The target is the CRP-like protein Clp from Pseudomonadota.

Target sequence: MHALHMLAGATLATIAAAAASARIEQLPRDARIFAQGSLARRACAVVTGSVRIVQTGCDGGQIICCFAARGESFGIAAMFNDARHSGDAIAVQPCTIASWSKAQLLDLIEASPRIAINLIGSVGHCLVESHNRVRELATQRCEQRIAHTLLRLAGQAGRDAAGHRAITIPLRRRDVAETAGTTLHTASRALAAWEKCGLLATCEQQLLIHDMPALVRIAHGDAA

Starting binder sequence: SLTLDDFPLENDGNFWDAAHELFNILVLIAGAQGYDSPEYKRKARMMAELLRRHAAYQRRKAAQ

A model of the two together, with the target as the first chain:
Amino acid sequence: MHALHMLAGATLATIAAAAASARIEQLPRDARIFAQGSLARRACAVVTGSVRIVQTGCDGGQIICCFAARGESFGIAAMFNDARHSGDAIAVQPCTIASWSKAQLLDLIEASPRIAINLIGSVGHCLVESHNRVRELATQRCEQRIAHTLLRLAGQAGRDAAGHRAITIPLRRRDVAETAGTTLHTASRALAAWEKCGLLATCEQQLLIHDMPALVRIAHGDAA
Amino acid sequence: SLTLDDFPLENDGNFWDAAHELFNILVLIAGAQGYDSPEYKRKARMMAELLRRHAAYQRRKAAQ
């Protein structure tokens, strides 16, 4: 039921070959899959769990570039550019990660060119999201940016349930802050206020959004 | 235990869904038990049989 996004529409023979050639790592929460600055040698995909990509600046400040949810690929663009990873990839929860060398991935692409189209789509989506985040940093208040962050994560890794949408990636308030480009104090205050008014809640370490329309209004700069 | 008879294999979508499920099973077994484990080998044979049945299905579909 859970397909890797890169394999969507690939031939059955290619799916079988991908399983047979994958390097598999099972990693505990907070384990590092690859380090910022290391050579990008393998394309990675999340089979179970989730990953955050964290960039640390020269002043020690950290920002979360993105999350990779179950089924998503990461570490792709740097590998094809023979570049170094721009961030650490960290397991948010216990993960199973599949990876392929550049040569292996090129063999899979030759067998099913759909894989390349899927990877281009994934990178393109990340680029569009990065452009949006740059604009938001330049033009919007912290509360709007936090709301946009939650809406994006709900779209990427959300599950509808009785009267709410749950974000399936376990999030610390610090993760929200580092994704939205604000301080922990500012993010915590906004989340607490929204929790108090019933817009969202935390249940079993999942963030639940009870009032999606209100969150959308906040993201657009309207009063809650 | 899981066998191919547990999957609906009546159209391209069914074969695709079965292949992705077996992909996940194989990867999880490989991560937990290694590629040489008897359970991995049994599921790898299941994947090989799925491919064979899909080829037969494609031949039947093309003949219509």

All structures and outcomes here are computed predictions, not laboratory measurements.

What happens when the starting binder takes H to F at position 20, F to N at position 23 and A to D at position 30?

Result: Predicted binding is greatly reduced, and the binder cannot be placed reliably. In the binder's first helix, F23 originally lies against target L4, L7, I15, A18, A19 and W100. A small, polar asparagine probably suits this hydrophobic patch poorly, though the other mutations may contribute.

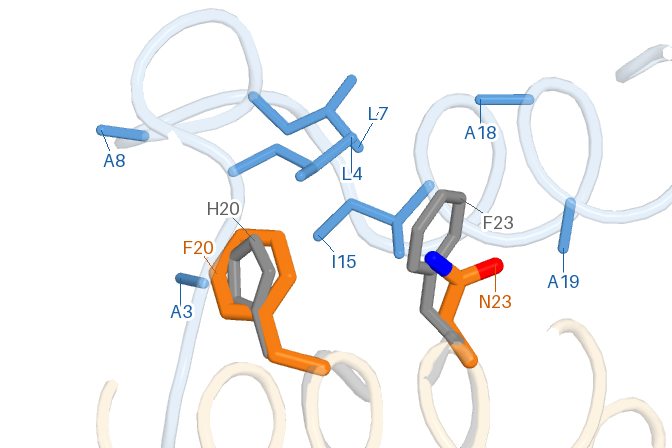
Binder mutations F to N at position 23 and H to F at position 20, overlaid on the earlier pose near target L4, L7 and I15, with old side chains gray, new ones orange and target residues blue. Only one of the repeated predictions is pictured each time, with dashes for its possible hydrogen bonds; a bond that most other predictions lack is treated as absent in the text.

How does the starting binder fare with E to F at position 21 and L to Y at position 28?

Result: The pair is predicted to weaken binding. Binder F21 gains packing against target M1, and binder W16 hydrogen-bonds to the backbone of target A10. However, binder Y28 gives up leucine's contact with target T96 and only grazes target Q26, which may outweigh those gains.

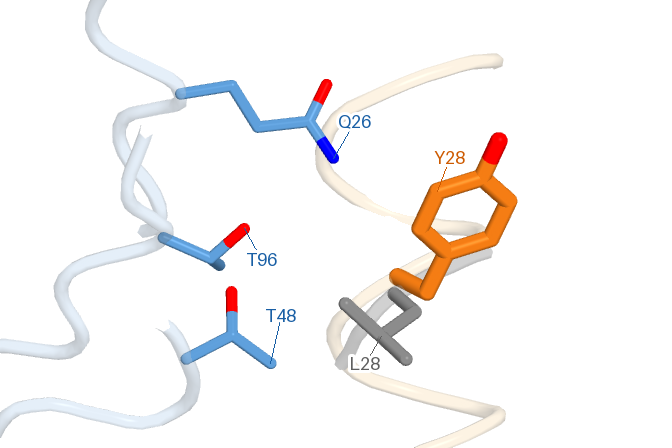
L to Y at binder position 28, with target Q26, T48 and T96.

What about H to Q at position 20 with L to V at position 28?

Result: This is expected to hurt substantially. Binder Q20 keeps histidine's contacts with target A3 and I15 but exchanges target L7 for M1, while the shorter binder V28 loses target T96. Either loss could matter.

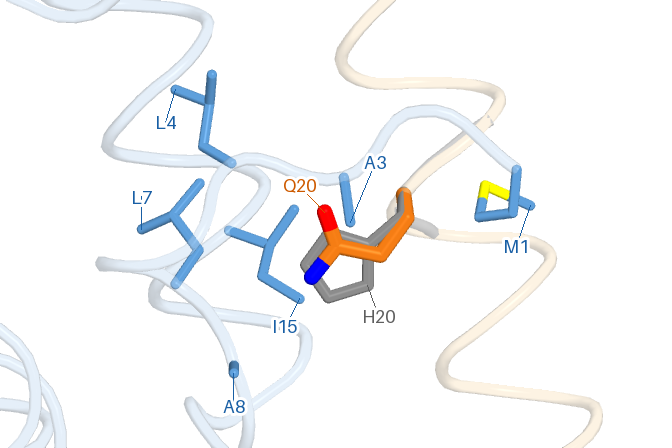
H to Q at binder position 20, with target M1, A3, L7 and I15.

What follows from L to V at position 26 and A to T at position 30?

Result: Predicted binding is sharply reduced, so the starting design remains the running best. Binder T30 settles against target I24, but V26 scarcely reaches target A19, where leucine rests. The longer leucine may be needed to span that gap.

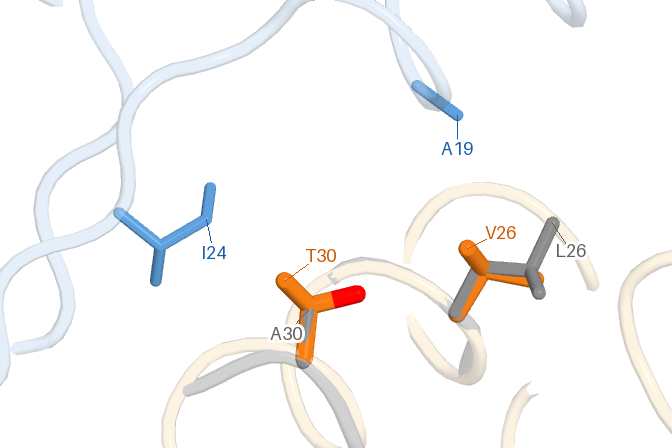
L to V at binder position 26 and A to T at position 30, with target A19 and I24.

In the binder's second helix, what do M to F at position 47 and L to K at position 51 do?

Result: Predicted binding is improved, and both mutations enter the running best. Where methionine meets only target A16, binder F47 also reaches target L12 and I15. Binder K51 keeps the contacts with target L12 and A13, although binder F15 loses its hold on target L12. Broader nonpolar coverage by the new ring is a plausible cause, but it is not tested alone.

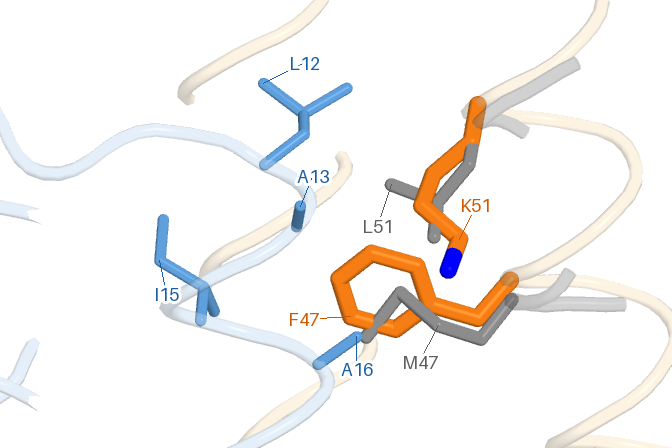
L to K at binder position 51 and M to F at position 47, with target L12, A13, I15 and A16.

How does this running best respond to Y to F at position 35 and F to K at position 47?

Result: The pair is predicted to be strongly deleterious, with no dependable pose. In the binder's loop, Y35 hydrogen-bonds to the backbone of target A19 and A22, and phenylalanine lacks its hydroxyl. Lysine also brings charge to a nonpolar contact, so either mutation could be responsible.

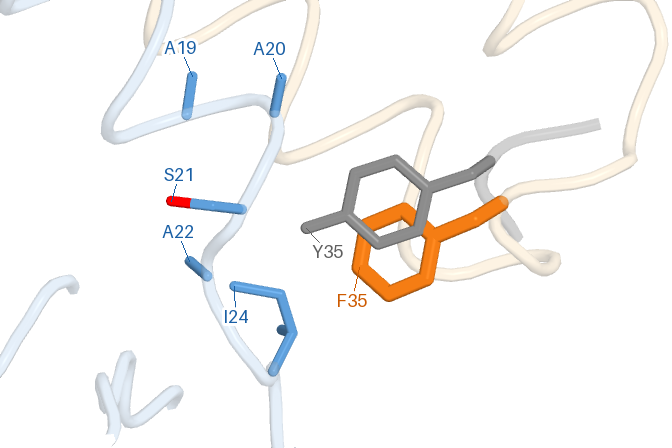
Y to F at binder position 35, overlaid on the earlier pose near target A19, A20 and A22.

What comes of V to L at position 27, L to E at position 28 and G to A at position 31?

Result: They are expected to hurt. Binder L27 loses valine's contact with target V47, and E28 leaves target T96 without finding a steady partner. New packing by binder A31 against target I24 and Q26 apparently does not compensate.

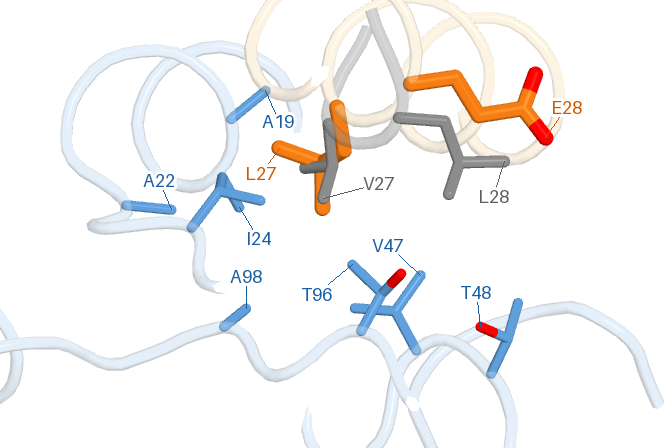
V to L at binder position 27 and L to E at position 28, with target I24, V47 and T96.

What is the effect of N to D at position 14, W to Q at position 16 and N to W at position 24?

Result: The combination is predicted to strengthen binding and becomes the running best. Binder W24 trades asparagine's hydrogen bond to the target H2 backbone for packing across target H2, A3, L4, V47 and R70. Binder Q16 replaces packing against target L12 with hydrogen bonds to the backbone of target G9 and A10. Binder D14 makes no lasting contact. Both the broad ring and the polar amide may help, but their shares cannot be separated.

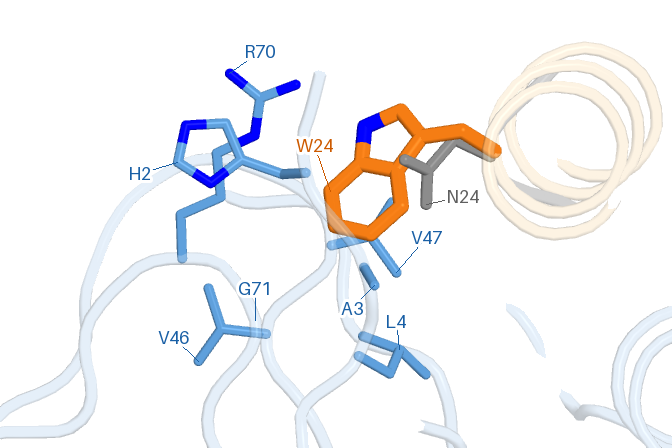
N to W at binder position 24, with target H2, A3, L4, V47 and R70.

What if E to F at position 21 accompanies V to F at position 27?

Result: Predicted binding is much reduced, and the binder's placement becomes uncertain. Binder V27 fits against target A19, I24 and V47, where phenylalanine may be too bulky. An effect from binder position 21 cannot be excluded.

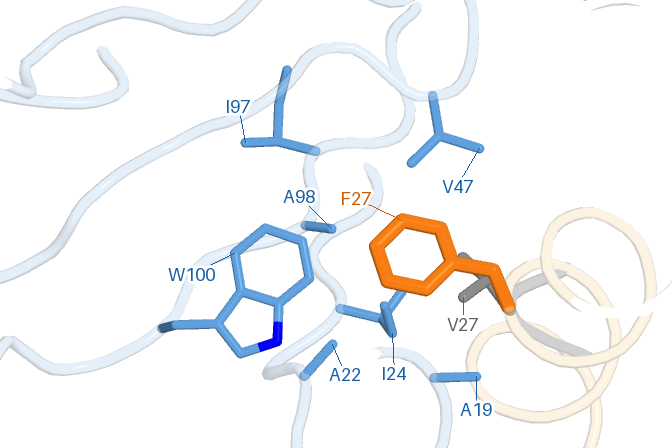
V to F at binder position 27, overlaid on the earlier pose near target A19, I24 and V47.

How do D to N at position 17, A to G at position 19 and K to Y at position 51 fare?

Result: They are predicted to weaken binding greatly. Binder N17 gains packing against target M1, but G19 only brushes target L12 and I15, and binder Y51 only skims target L12 and A13. Binder F15 also loses target L12. Thinner packing here is a likely cause, and glycine may destabilize the binder's helix.

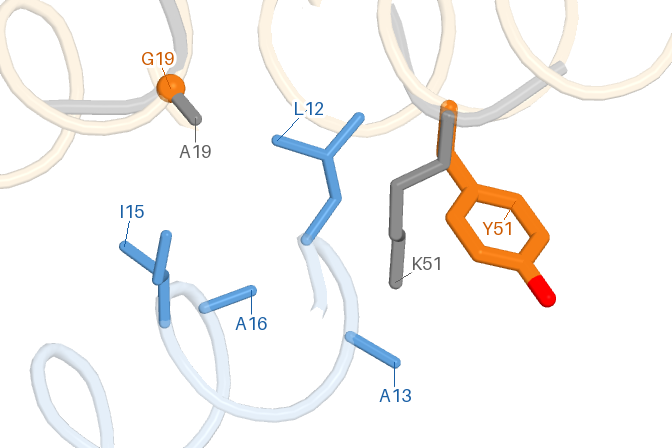
K to Y at binder position 51 and A to G at position 19, with target L12, A13 and I15.

What happens with A to E at position 30 and Y to D at position 40?

Result: This trial is expected to hurt badly and yields no trustworthy pose. Binder A30 lies at the edge of contact with target I24, as does binder Y40 with target A19 and A20. Such light contacts explain little, though negative charges may be costly beside these nonpolar residues.

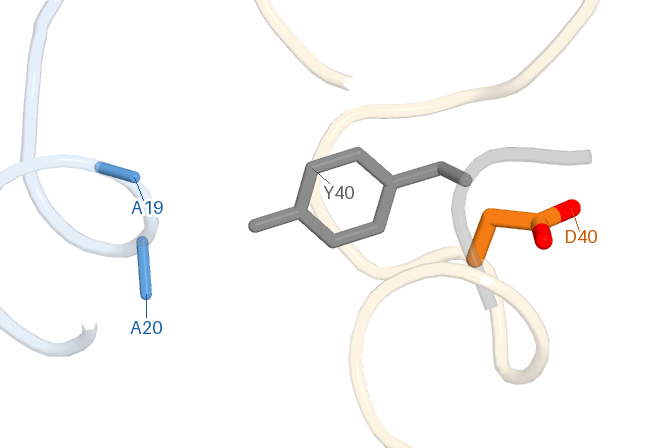
Y to D at binder position 40, overlaid on the earlier pose near target A19 and A20.

What about Y to R at position 35 and K to L at position 51?

Result: The pair is predicted to be beneficial, and both are carried forward. Binder R35 keeps the hydrogen bonds to the backbone of target A19 and A22 and adds one at A20. The restored binder L51 meets target L12 and A13, as lysine does, but without a charge. Either feature could account for the gain.

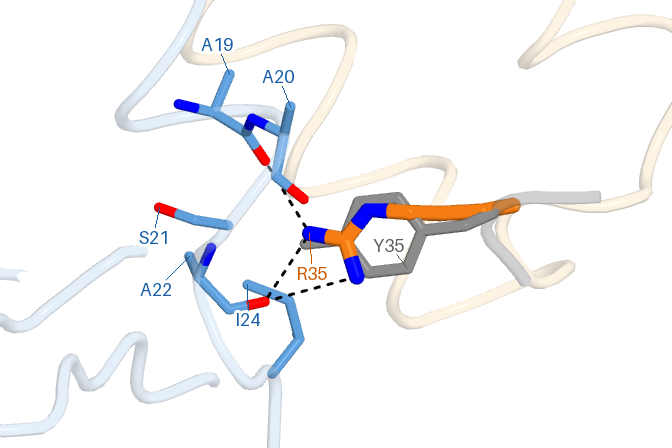
Y to R at binder position 35, with target A19, A20 and A22.

What do F to M at position 15 and F to Y at position 23 do?

Result: Predicted binding is severely reduced, leaving the pose in doubt. Tyrosine may force a hydroxyl into the hydrophobic patch that holds binder F23, while methionine may disturb binder position 15's contact with target L12.

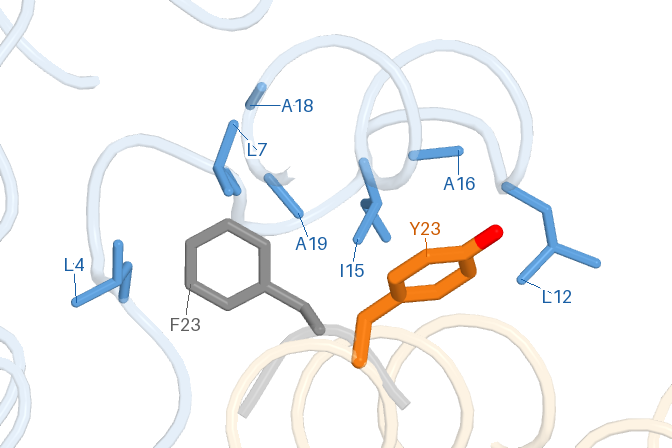
F to Y at binder position 23, with target L4, L7, I15, A18 and A19.

How does the running best take F to L at position 15, A to V at position 19 and L to F at position 51?

Result: The set is predicted to be highly deleterious, and no reliable placement emerges. All three original binder residues touch target L12, and the larger valine and phenylalanine may overcrowd that area.

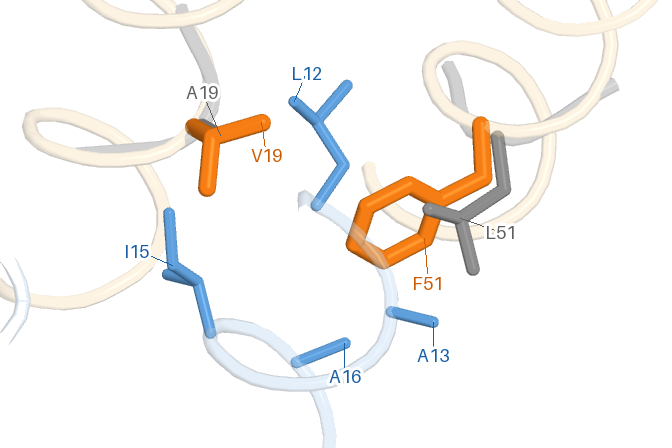
L to F at binder position 51 and A to V at position 19, overlaid on the earlier pose near target L12, A13 and I15.

What follows from F to V at position 23 and L to N at position 26?

Result: They are predicted to weaken binding markedly. Binder V23 retains target I15 and A19 but loses L4, L7, A18 and W100. Binder N26 has no steady contact, and W24 loses its hydrogen bond to the target H2 backbone. The hydrophobic center is probably left underfilled.

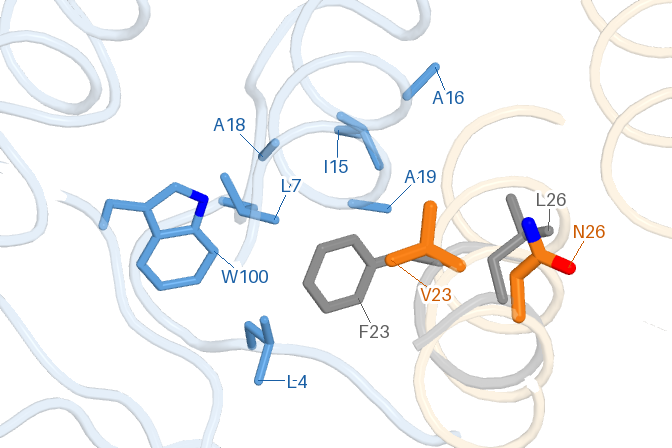
F to V at binder position 23 and L to N at position 26, with target L4, L7, I15, A19 and W100.

The overall best comes from the twelfth trial, with a confidently modelled interface and predicted binding far better than at the start. It carries N to D at position 14, W to Q at position 16, N to W at position 24, Y to R at position 35 and M to F at position 47.

Final binder sequence: SLTLDDFPLENDGDFQDAAHELFWILVLIAGAQGRDSPEYKRKARMFAELLRRHAAYQRRKAAQ

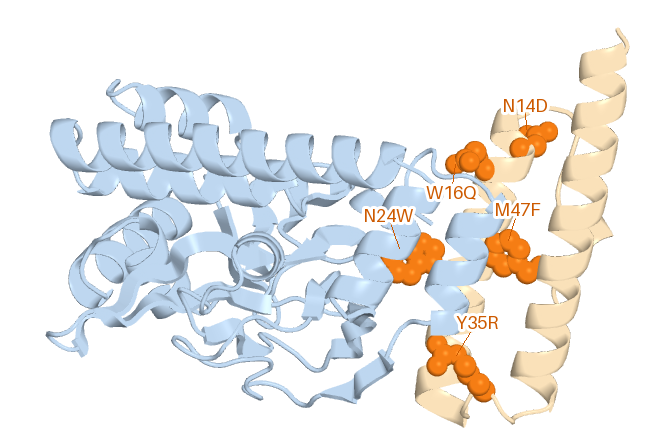
The final complex, with the target pale blue, the binder pale orange and side chains that differ from the start as orange spheres.

What does this target want from a binder?

Because mutations come in groups, preferences at single positions are inferences. The predictions favor a closely fitted hydrophobic center: binder F23 against target L4, L7, I15 and W100, flanked by binder H20, L26, a compact V27, L28 and a broad ring at position 24. Around target L12 to A16, they favor a small alanine at binder position 19, phenylalanines at 15 and 47, and leucine at 51, where lysine also keeps contact. Hydrogen-bond donors, binder Q16 and R35, suit the target's accessible backbone.

The predictions disfavor smaller or more polar residues at binder positions 23 and 26, extra bulk at 19 and 27, glycine at 19, aromatic rings at 51, and charge at 30, 40 or 47.